User: The target is a cadherin-like beta sandwich domain-containing protein from Clostridium.

Target sequence: MAIGALALSPSFAGDVYAYTADTTNASNTITATPLKQGVTVVVKVNDVVHENGTAATWQEGVNTVEATVKYGTTTKIYTATVTKS

Starting antibody Fv, numbered sequentially along each chain: VH: QVQLQQSGPGLVKPSQTLSLTCGISGDSVSNAGVKWNWLRQSPSRGLEWLGRTLWTGKWRNDYAVSMKSRITINPDTSRNQFSLQLNSVTPEDTAVYYCARRSRKPTDEGIIYTPVWGRGTLVTVSS VL: QSVLTQPPSASGTPGQRVTISCSGSSSDIELSHVNWYQQVPGKPPKLLIYYDDFRPSGVSDRFSGSKSGTSASLAISGLQSEDEADYYCEAQVVNVPGAVFGGGTKLTVL

Predicted structure:
């Protein structure tokens, strides 16, 4: 999962599920690219389903980004808290 | 335990405003990130989401595109409730109206989703 | 706009497995999360499944959800008379707040 050029804290890893980032940008592109076939991804920004690979417009203060990755019976949920100032 | 108590008139004349209130016990309307929703159900339209209000550091209101011109949802922190106003009603607005609490909590093991629904209020729009 | 399609009715005998389908567009099903509700007459809907296949605490493991492509399914195993109810699927709208529901399936236990 990537949010434009924002530095996630900690850096993204497949076994780390919670992240934070700070920004002054009005928007950033959210990308949660599946690695192989049979993997599905649902992206939500502030609990609204968001089209993967498109820009999210930030509200002032706290925003939530969620990526739900499914493969077979396995589900992994990655969350980023983006604070806009 | 969170409970929702709905109140409001069951009969509204066409062109008037439908007004309903949902009282909250066991939680606060200002509980951060909790979504306070209005929905309705009718035989002709089925279940429809109307809109929501939530506190995220400021009040946010989101409305269904079809309802945006007629709907208002207001939180009331002093009475711990939230309301629905639907303007310019027609007989097609006749339905059972539900308020609902939708809460999504991340955990180490996944997501806990715990919706709570009011009992419903039948509102008839008729002359 | 977006519409989720369910069969209007389904039936089974006690002990059997019944599935209820929910189909729609890629943006309604594949790119979104599907929830399932049970509704007994005179009562509000009760959540059975969320995030396609998660089961809330207190919901029997006889209920399971699945999703493939533009179709989602609710399965009820070990069918019981109290499973006779209406069943609805729900999906979130992409890029805007909101949800769409299926038309409902009336399940009869014979």
């Amino acid at each position: 999962m990537a949010i434009g050029a924002l530095a996630l804290s900690p850096s993204f890893a497949g076994d780390v599920y919670a992240y934070t980032a700070d920004t002054t940008n009005a928007s950033n592109t959210i990308t949660a690219t599946p690695l192989k076939q049979g993997v599905t991804v649902v992206v939500k920004v502030n609990d609204v389903v968001h089209e993967n690979g498109t820009a999210a417009t930030w509200q002032e203060g706290v925003n939530t980004v969620e990526a739900t990755v499914k493969y077979g019976t396995t589900t992994k949920i990655y969350t980023a808290t983006v604070t806009k100032s | 335990q969170v409970q929702l108590q709905q109140s409001g008139p069951g009969l509204v004349k066409p062109s008037q405003t439908l007004s309903l209130t949902c009282g909250i016990s066991g939680d606060s309307v200002s509980n951060a990130g909790v979504k306070w929703n209005w929905l309705r159900q009718s035989p002709s339209r089925g279940l429809e989401w109307l809109g929501r209000t939530l506190w995220t550091g400021k009040w946010r209101n989101d409305y269904a595109v079809s309802m945006k011109s007629r709907i208002t949802i207001n939180p009331d922190t002093s009475r711990n409730q939230f309301s629905l106003q639907l303007n310019s009603v027609t007989p097609e607005d006749t339905a059972v109206y539900y308020c609902a609490r939708r809460s999504r909590k991340p955990t180490d093991e996944g997501i806990i989703y715990t919706p709570v629904w009011g009992r419903g209020t039948l509102v008839t729009v008729s002359s | 706009q977006s519409v989720l399609t369910q069969p209007p009715s389904a039936s089974g005998t006690p002990g059997q497995r019944v599935t209820i389908s929910c189909s729609g567009s890629s943006s309604d099903i594949e790119l979104s999360h599907v929830n399932w509700y049970q509704q007994v007459p005179g009562k509000p809907p009760k959540l059975l499944i969320y995030y396609d296949d998660f089961r809330p605490s207190g919901v029997s493991d006889r209920f399971s959800g699945s999703k493939s492509g533009t179709s989602a399914s609710l399965a009820i195993s070990g069918l019981q008379s109290e499973d006779e109810a209406d069943y609805y699927c729900e999906a979130q709208v992409v890029n805007v707040p909101g949800a769409v529901f299926g038309g409902g399936t009336k399940l009869t236990v014979l």

Model: All structures and shifts in binding here are computed, not measured.

User: What does heavy Lys58 to Arg do in the first trial?

Model: Predicted affinity holds about level, so the starting design remains the working design. This CDR-H2 lysine has no lasting target contact, and arginine, also positive, only grazes target Gln59.

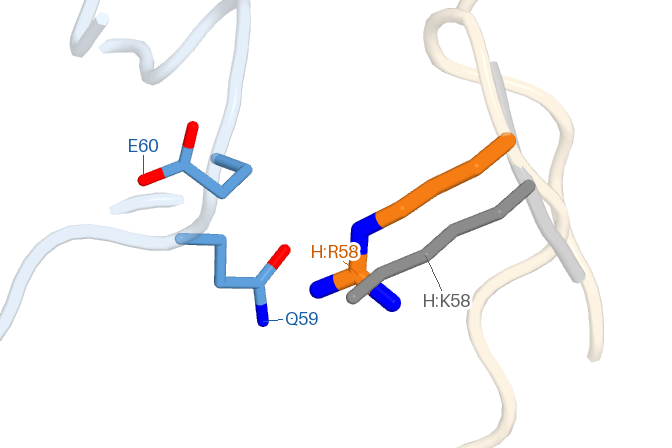
Heavy Lys58 to Arg, with the old side chain gray, the new one orange, and target Gln59 and Glu60 blue. These views use one predicted model apiece and draw its polar contacts as dashes; only those that persist from model to model count as bonds in the text.

User: How about light His33 to Asp with light Pro97 to Ile?

Model: The pair scores about the same and is not kept. In CDR-L1, histidine rests against target Val42, Lys44 and Thr68; aspartate forms a salt bridge with Lys44 but sits near negative target Glu66. In CDR-L3, isoleucine extends proline's contact with target Val48 to Asp47. The binder also shifts position, and gains and losses may cancel.

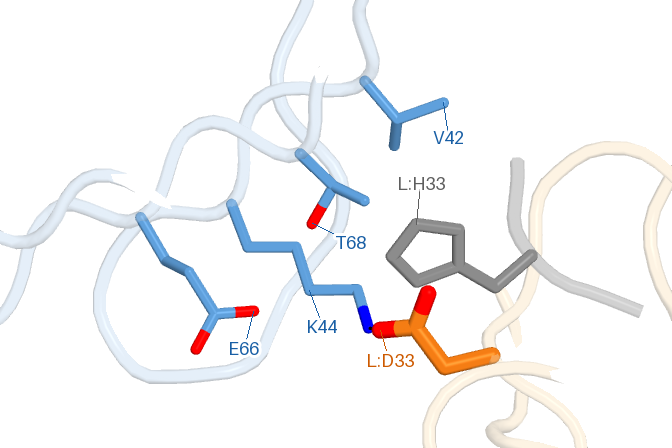
Light His33 to Asp, with target Val42, Lys44, Glu66 and Thr68.

User: And light Leu31 to Lys?

Model: Predicted affinity rises, and this becomes the working design. The CDR-L1 leucine hardly reaches target Val42 and Val49, whereas lysine makes a salt bridge with target Glu51. That pairing probably drives the gain, perhaps helped by new contacts nearby, including a hydrogen bond from light Gln92 to target Lys44.

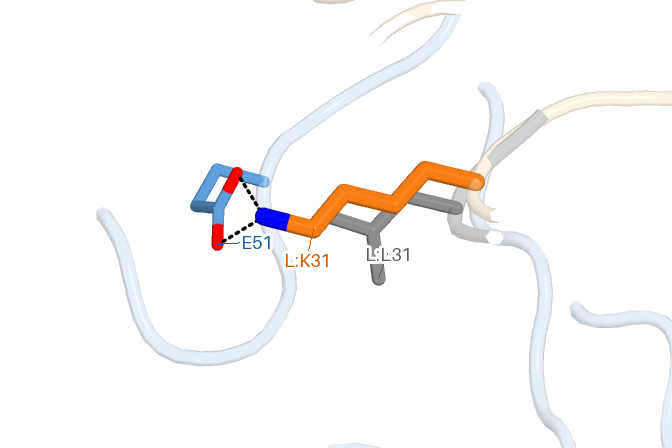
Light Leu31 to Lys, with target Glu51.

User: What happens with heavy Glu109 to Pro plus light Ser32 to Asp?

Model: It scores far below the working design. Originally, the CDR-H3 glutamate skims target Thr75 and the CDR-L1 serine lies against target Val49. The variant cannot be placed reliably, so contacts cannot explain the drop or single out either change.

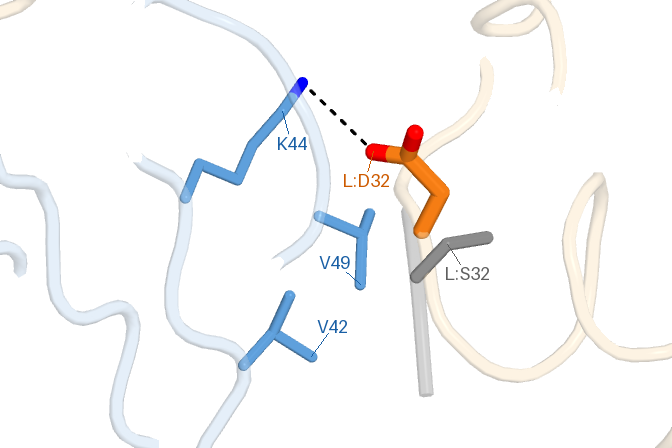
Light Ser32 to Asp, with target Val42, Lys44 and Val49.

User: What about light Asn95 to Trp?

Model: This is predicted to weaken binding greatly. The CDR-L3 asparagine shares a main-chain hydrogen bond with target Val49, while tryptophan merely brushes that loop. The bridge from light Lys31 to target Glu51 also disappears, suggesting that the bulky ring unsettles its neighbours.

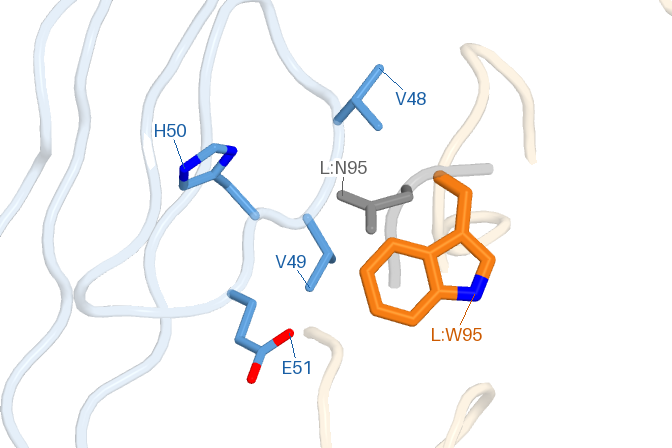
Light Asn95 to Trp, with target Val48, Val49, His50 and Glu51.

User: How does light Pro97 to Ile fare alone?

Model: Predicted affinity falls. Isoleucine sits more firmly against target Val48 than proline does, but light Gln92 loses its hydrogen bond to target Lys44. Proline's rigid ring may help shape CDR-L3.

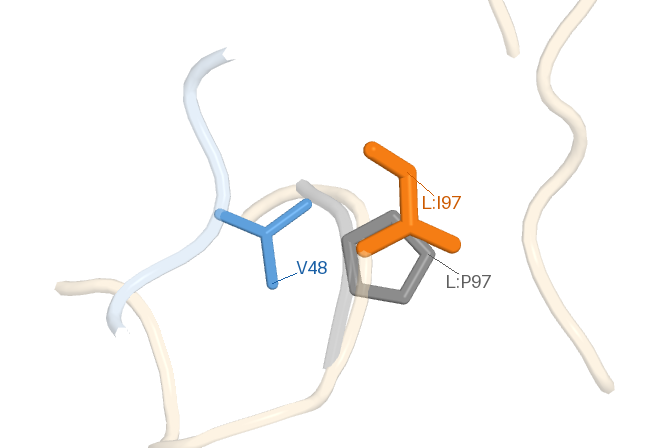
Light Pro97 to Ile, with target Val48.

User: And light Lys31 to Ile with light Gln92 to Glu?

Model: Together they score below the working design. Isoleucine gives up the salt bridge to target Glu51. In CDR-L3, glutamate turns glutamine's hydrogen bond to target Lys44 into a salt bridge, while light His33 loses its hold on that lysine. The new charge pair apparently fails to cover these losses, though the trial cannot separate the changes.

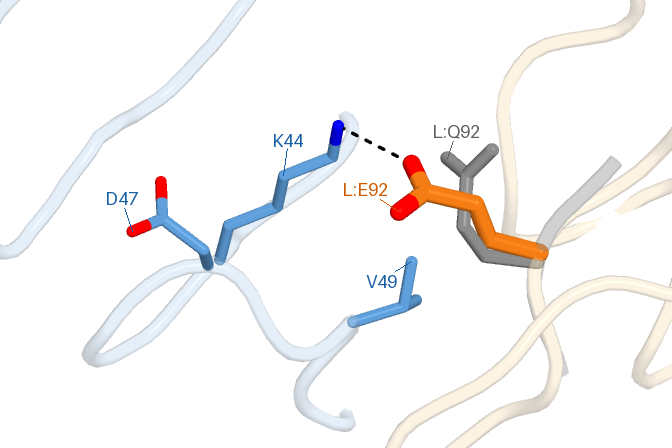
Light Gln92 to Glu, with target Lys44, Asp47 and Val49.

User: What comes of heavy Arg104 to Lys with light His33 to Ser?

Model: The combination is predicted to weaken binding. In CDR-H3, lysine retains arginine's salt bridges to target Asp47 and Glu66 but approaches positive target Lys44. Serine still hydrogen-bonds to Lys44, yet lacks histidine's packing against target Val42, Lys44 and Thr68. Either change could contribute.

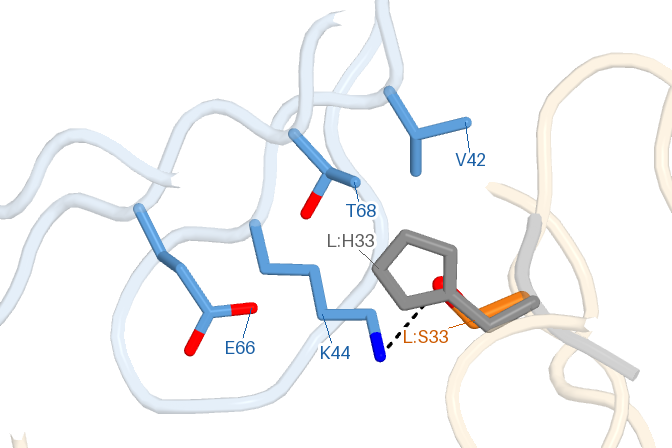
Light His33 to Ser, with target Val42, Lys44, Glu66 and Thr68.

User: How about light Asp52 to Asn?

Model: Predicted affinity falls sharply. The CDR-L2 aspartate lies against target Lys70; asparagine scarcely meets it, and light Tyr51 loses its backbone hydrogen bond to the same lysine. Since the side chains are similar in size, the negative charge probably matters.

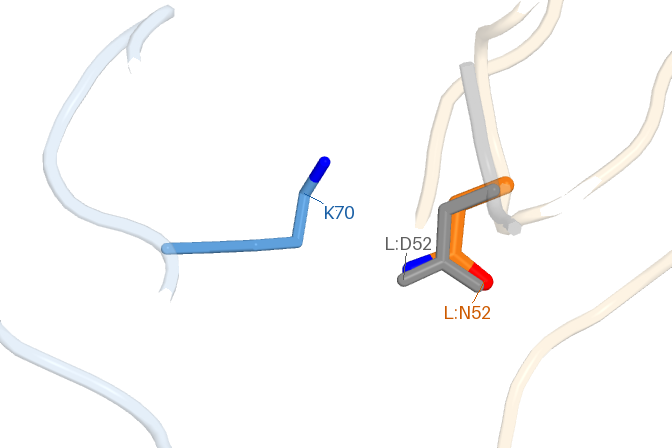
Light Asp52 to Asn, with target Lys70.

User: What does light His33 to Asp do by itself?

Model: It scores below the working design. Aspartate bridges to target Lys44 but sacrifices histidine's packing and its hydrogen bond to target Thr68. Nearby target Glu66 may also repel it, so this mixed-charge patch seems better suited to the ring.

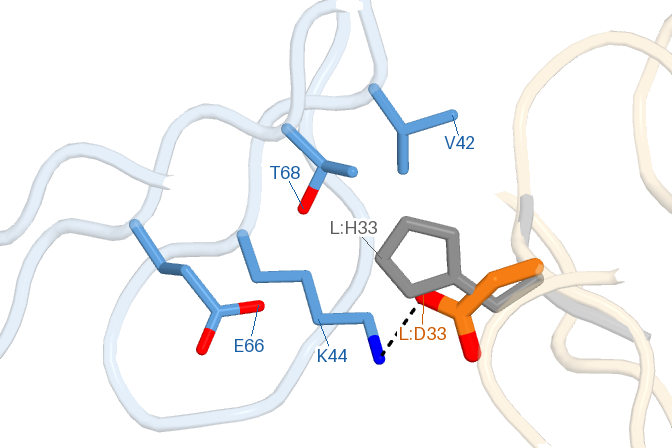
Light His33 to Asp, with target Val42, Lys44, Glu66 and Thr68.

User: And light Gln92 to Asp?

Model: Predicted affinity falls. Contact with target Val49 persists, and a salt bridge replaces the hydrogen bond to target Lys44, so the contacts offer no clear cause. A cost of partly burying an acid would fit both this and the glutamate trial.

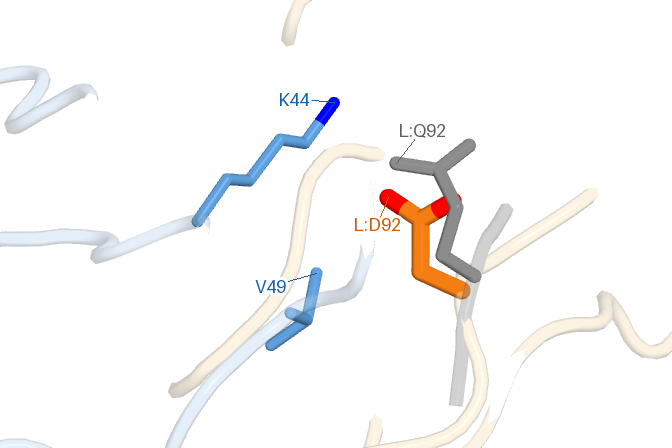
Light Gln92 to Asp, with target Lys44 and Val49.

User: What about light Phe54 to Tyr?

Model: The change is predicted to weaken binding. This CDR-L2 phenylalanine covers target Thr75 and Ile77, while tyrosine keeps only Thr75. The added hydroxyl may draw the ring away from the hydrophobic isoleucine.

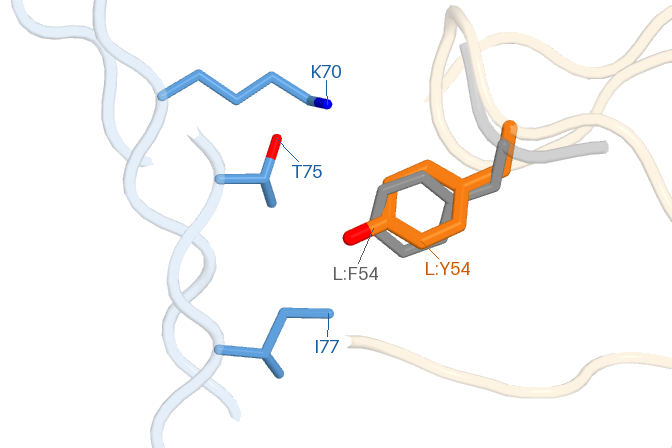
Light Phe54 to Tyr, with target Lys70, Thr75 and Ile77.

User: How do heavy Arg60 to Ser and light Asn95 to Val fare together?

Model: They score far below the working design, and no dependable arrangement emerges. The CDR-H2 arginine hydrogen-bonds to target Gln59 and the backbone of target Glu60 and Val62, a reach serine probably lacks. Branched valine might disturb asparagine's main-chain bond to target Val49. Neither effect is isolated.

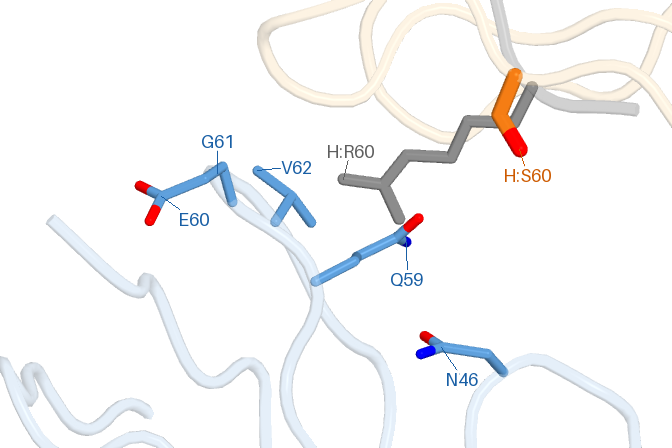
Heavy Arg60 to Ser, with target Asn46, Gln59, Glu60, Gly61 and Val62.

User: And light Asn95 to Ser?

Model: Predicted affinity falls steeply, although the main-chain bond to target Val49 survives. Neighbouring contacts slip, including light Val94 against target Glu51 and light Ser32 against target Val49, which only partly explains so large a drop. With both larger and smaller replacements disfavored, asparagine may support the loop's shape.

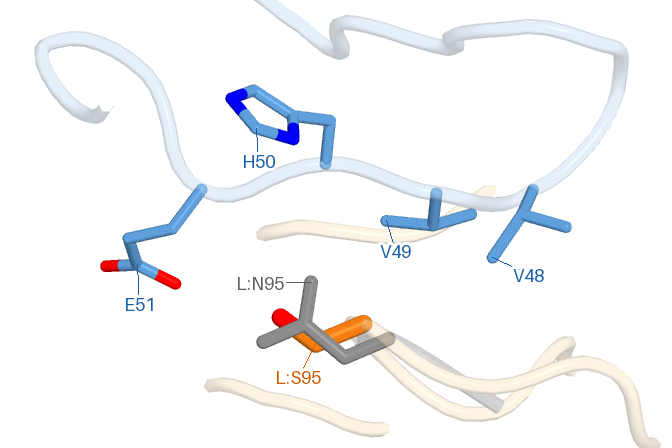
Light Asn95 to Ser, with target Val48, Val49, His50 and Glu51.

User: What happens with heavy Arg104 to Lys plus light Asp28 to Asn?

Model: The pair is predicted to strengthen binding, and both changes enter the working design. Lysine keeps the bridges to target Asp47 and Glu66, despite sitting near target Lys44. Heavy Arg52 takes over from heavy Lys35 in bridging to target Asp47. Light position 28, in CDR-L1, makes no stable target contact before or after. The contacts leave the gain unexplained, and neither change can take sole credit.

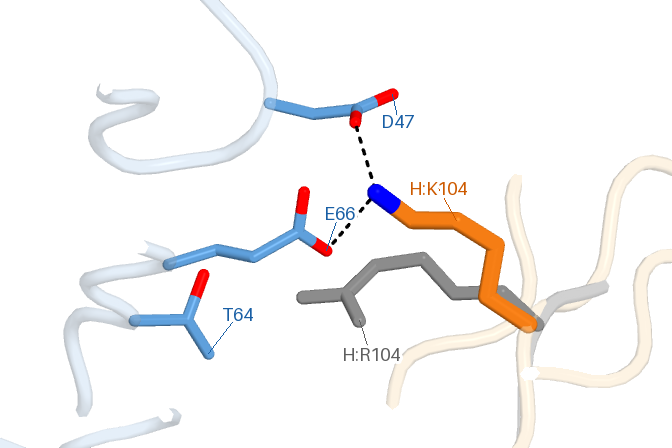
Heavy Arg104 to Lys, with target Asp47, Thr64 and Glu66.

User: How about light Ser32 to Phe?

Model: It scores far below the new working design. Serine only skirts target Val42 and Val49, and a large ring may not fit there. That remains a guess, since the variant has no trustworthy placement.

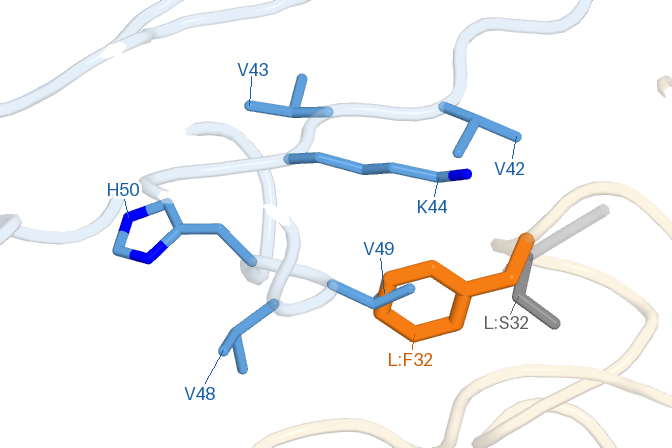
Light Ser32 to Phe, laid onto the earlier design's pose, with target Val42, Lys44 and Val49 among the residues drawn.

User: And light Tyr51 to Pro?

Model: Predicted affinity falls. This CDR-L2 tyrosine hydrogen-bonds to target Glu66, rests against Glu66 and target Ile77, and makes a backbone hydrogen bond to target Lys70. Proline simply leans on Lys70, so losing those interactions is the likely cost.

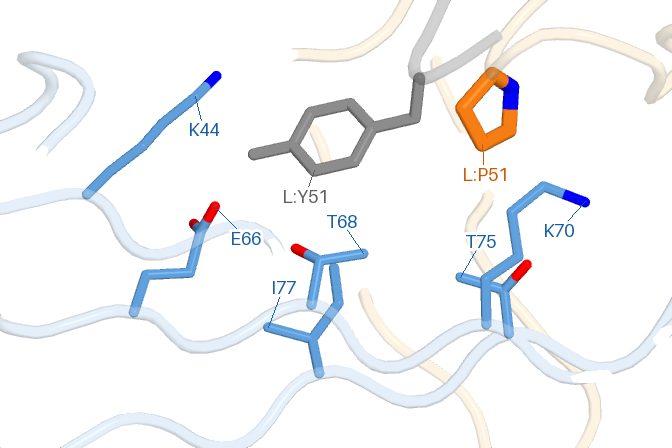
Light Tyr51 to Pro, with target Lys44, Glu66, Thr68, Lys70, Thr75 and Ile77.

User: Which design is best overall, and what does this target want?

Model: The best carries light Leu31 to Lys, light Asp28 to Asn and heavy Arg104 to Lys. It scores far above the start, with moderate confidence in its modelled interface.

Final sequence: VH: QVQLQQSGPGLVKPSQTLSLTCGISGDSVSNAGVKWNWLRQSPSRGLEWLGRTLWTGKWRNDYAVSMKSRITINPDTSRNQFSLQLNSVTPEDTAVYYCARRSKKPTDEGIIYTPVWGRGTLVTVSS VL: QSVLTQPPSASGTPGQRVTISCSGSSSNIEKSHVNWYQQVPGKPPKLLIYYDDFRPSGVSDRFSGSKSGTSASLAISGLQSEDEADYYCEAQVVNVPGAVFGGGTKLTVL

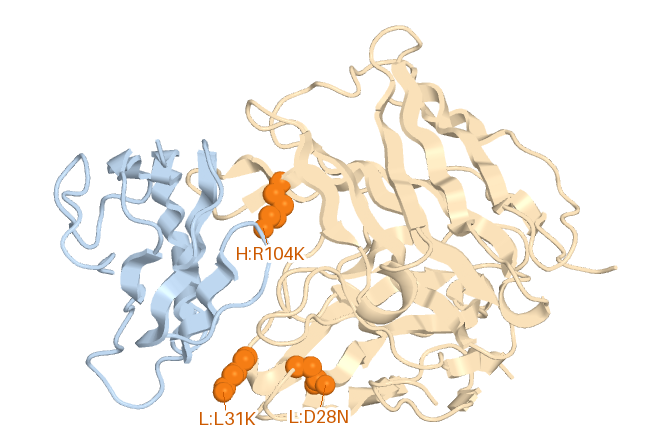
The final complex, with the target pale blue, the binder pale orange, and side chains that differ from the start as orange spheres.

The predictions favor positive side chains facing the target's acids: light Lys31 at Glu51, heavy Arg52 at Asp47, and heavy Lys104 at Asp47 and Glu66. Heavy Arg60 adds hydrogen bonds around target Gln59, while acidic light Asp52 and Asp53 meet target Lys70. Across the target's strands they favor rings: light His33 over Val42, Lys44 and Thr68, and light Tyr51 and Phe54 around Ile77. Beside target Val49 they prefer neutral light Gln92 and Asn95, with small light Ser32 and rigid light Pro97 nearby.

They disfavor bulk at light 32, replacing light Asn95, neutralizing light Asp52, proline at light 51 and a hydroxyl on light Phe54. Acids at light 33 or 92 are also best avoided: aspartate alone at either site gains a salt bridge to target Lys44, yet predicted affinity falls.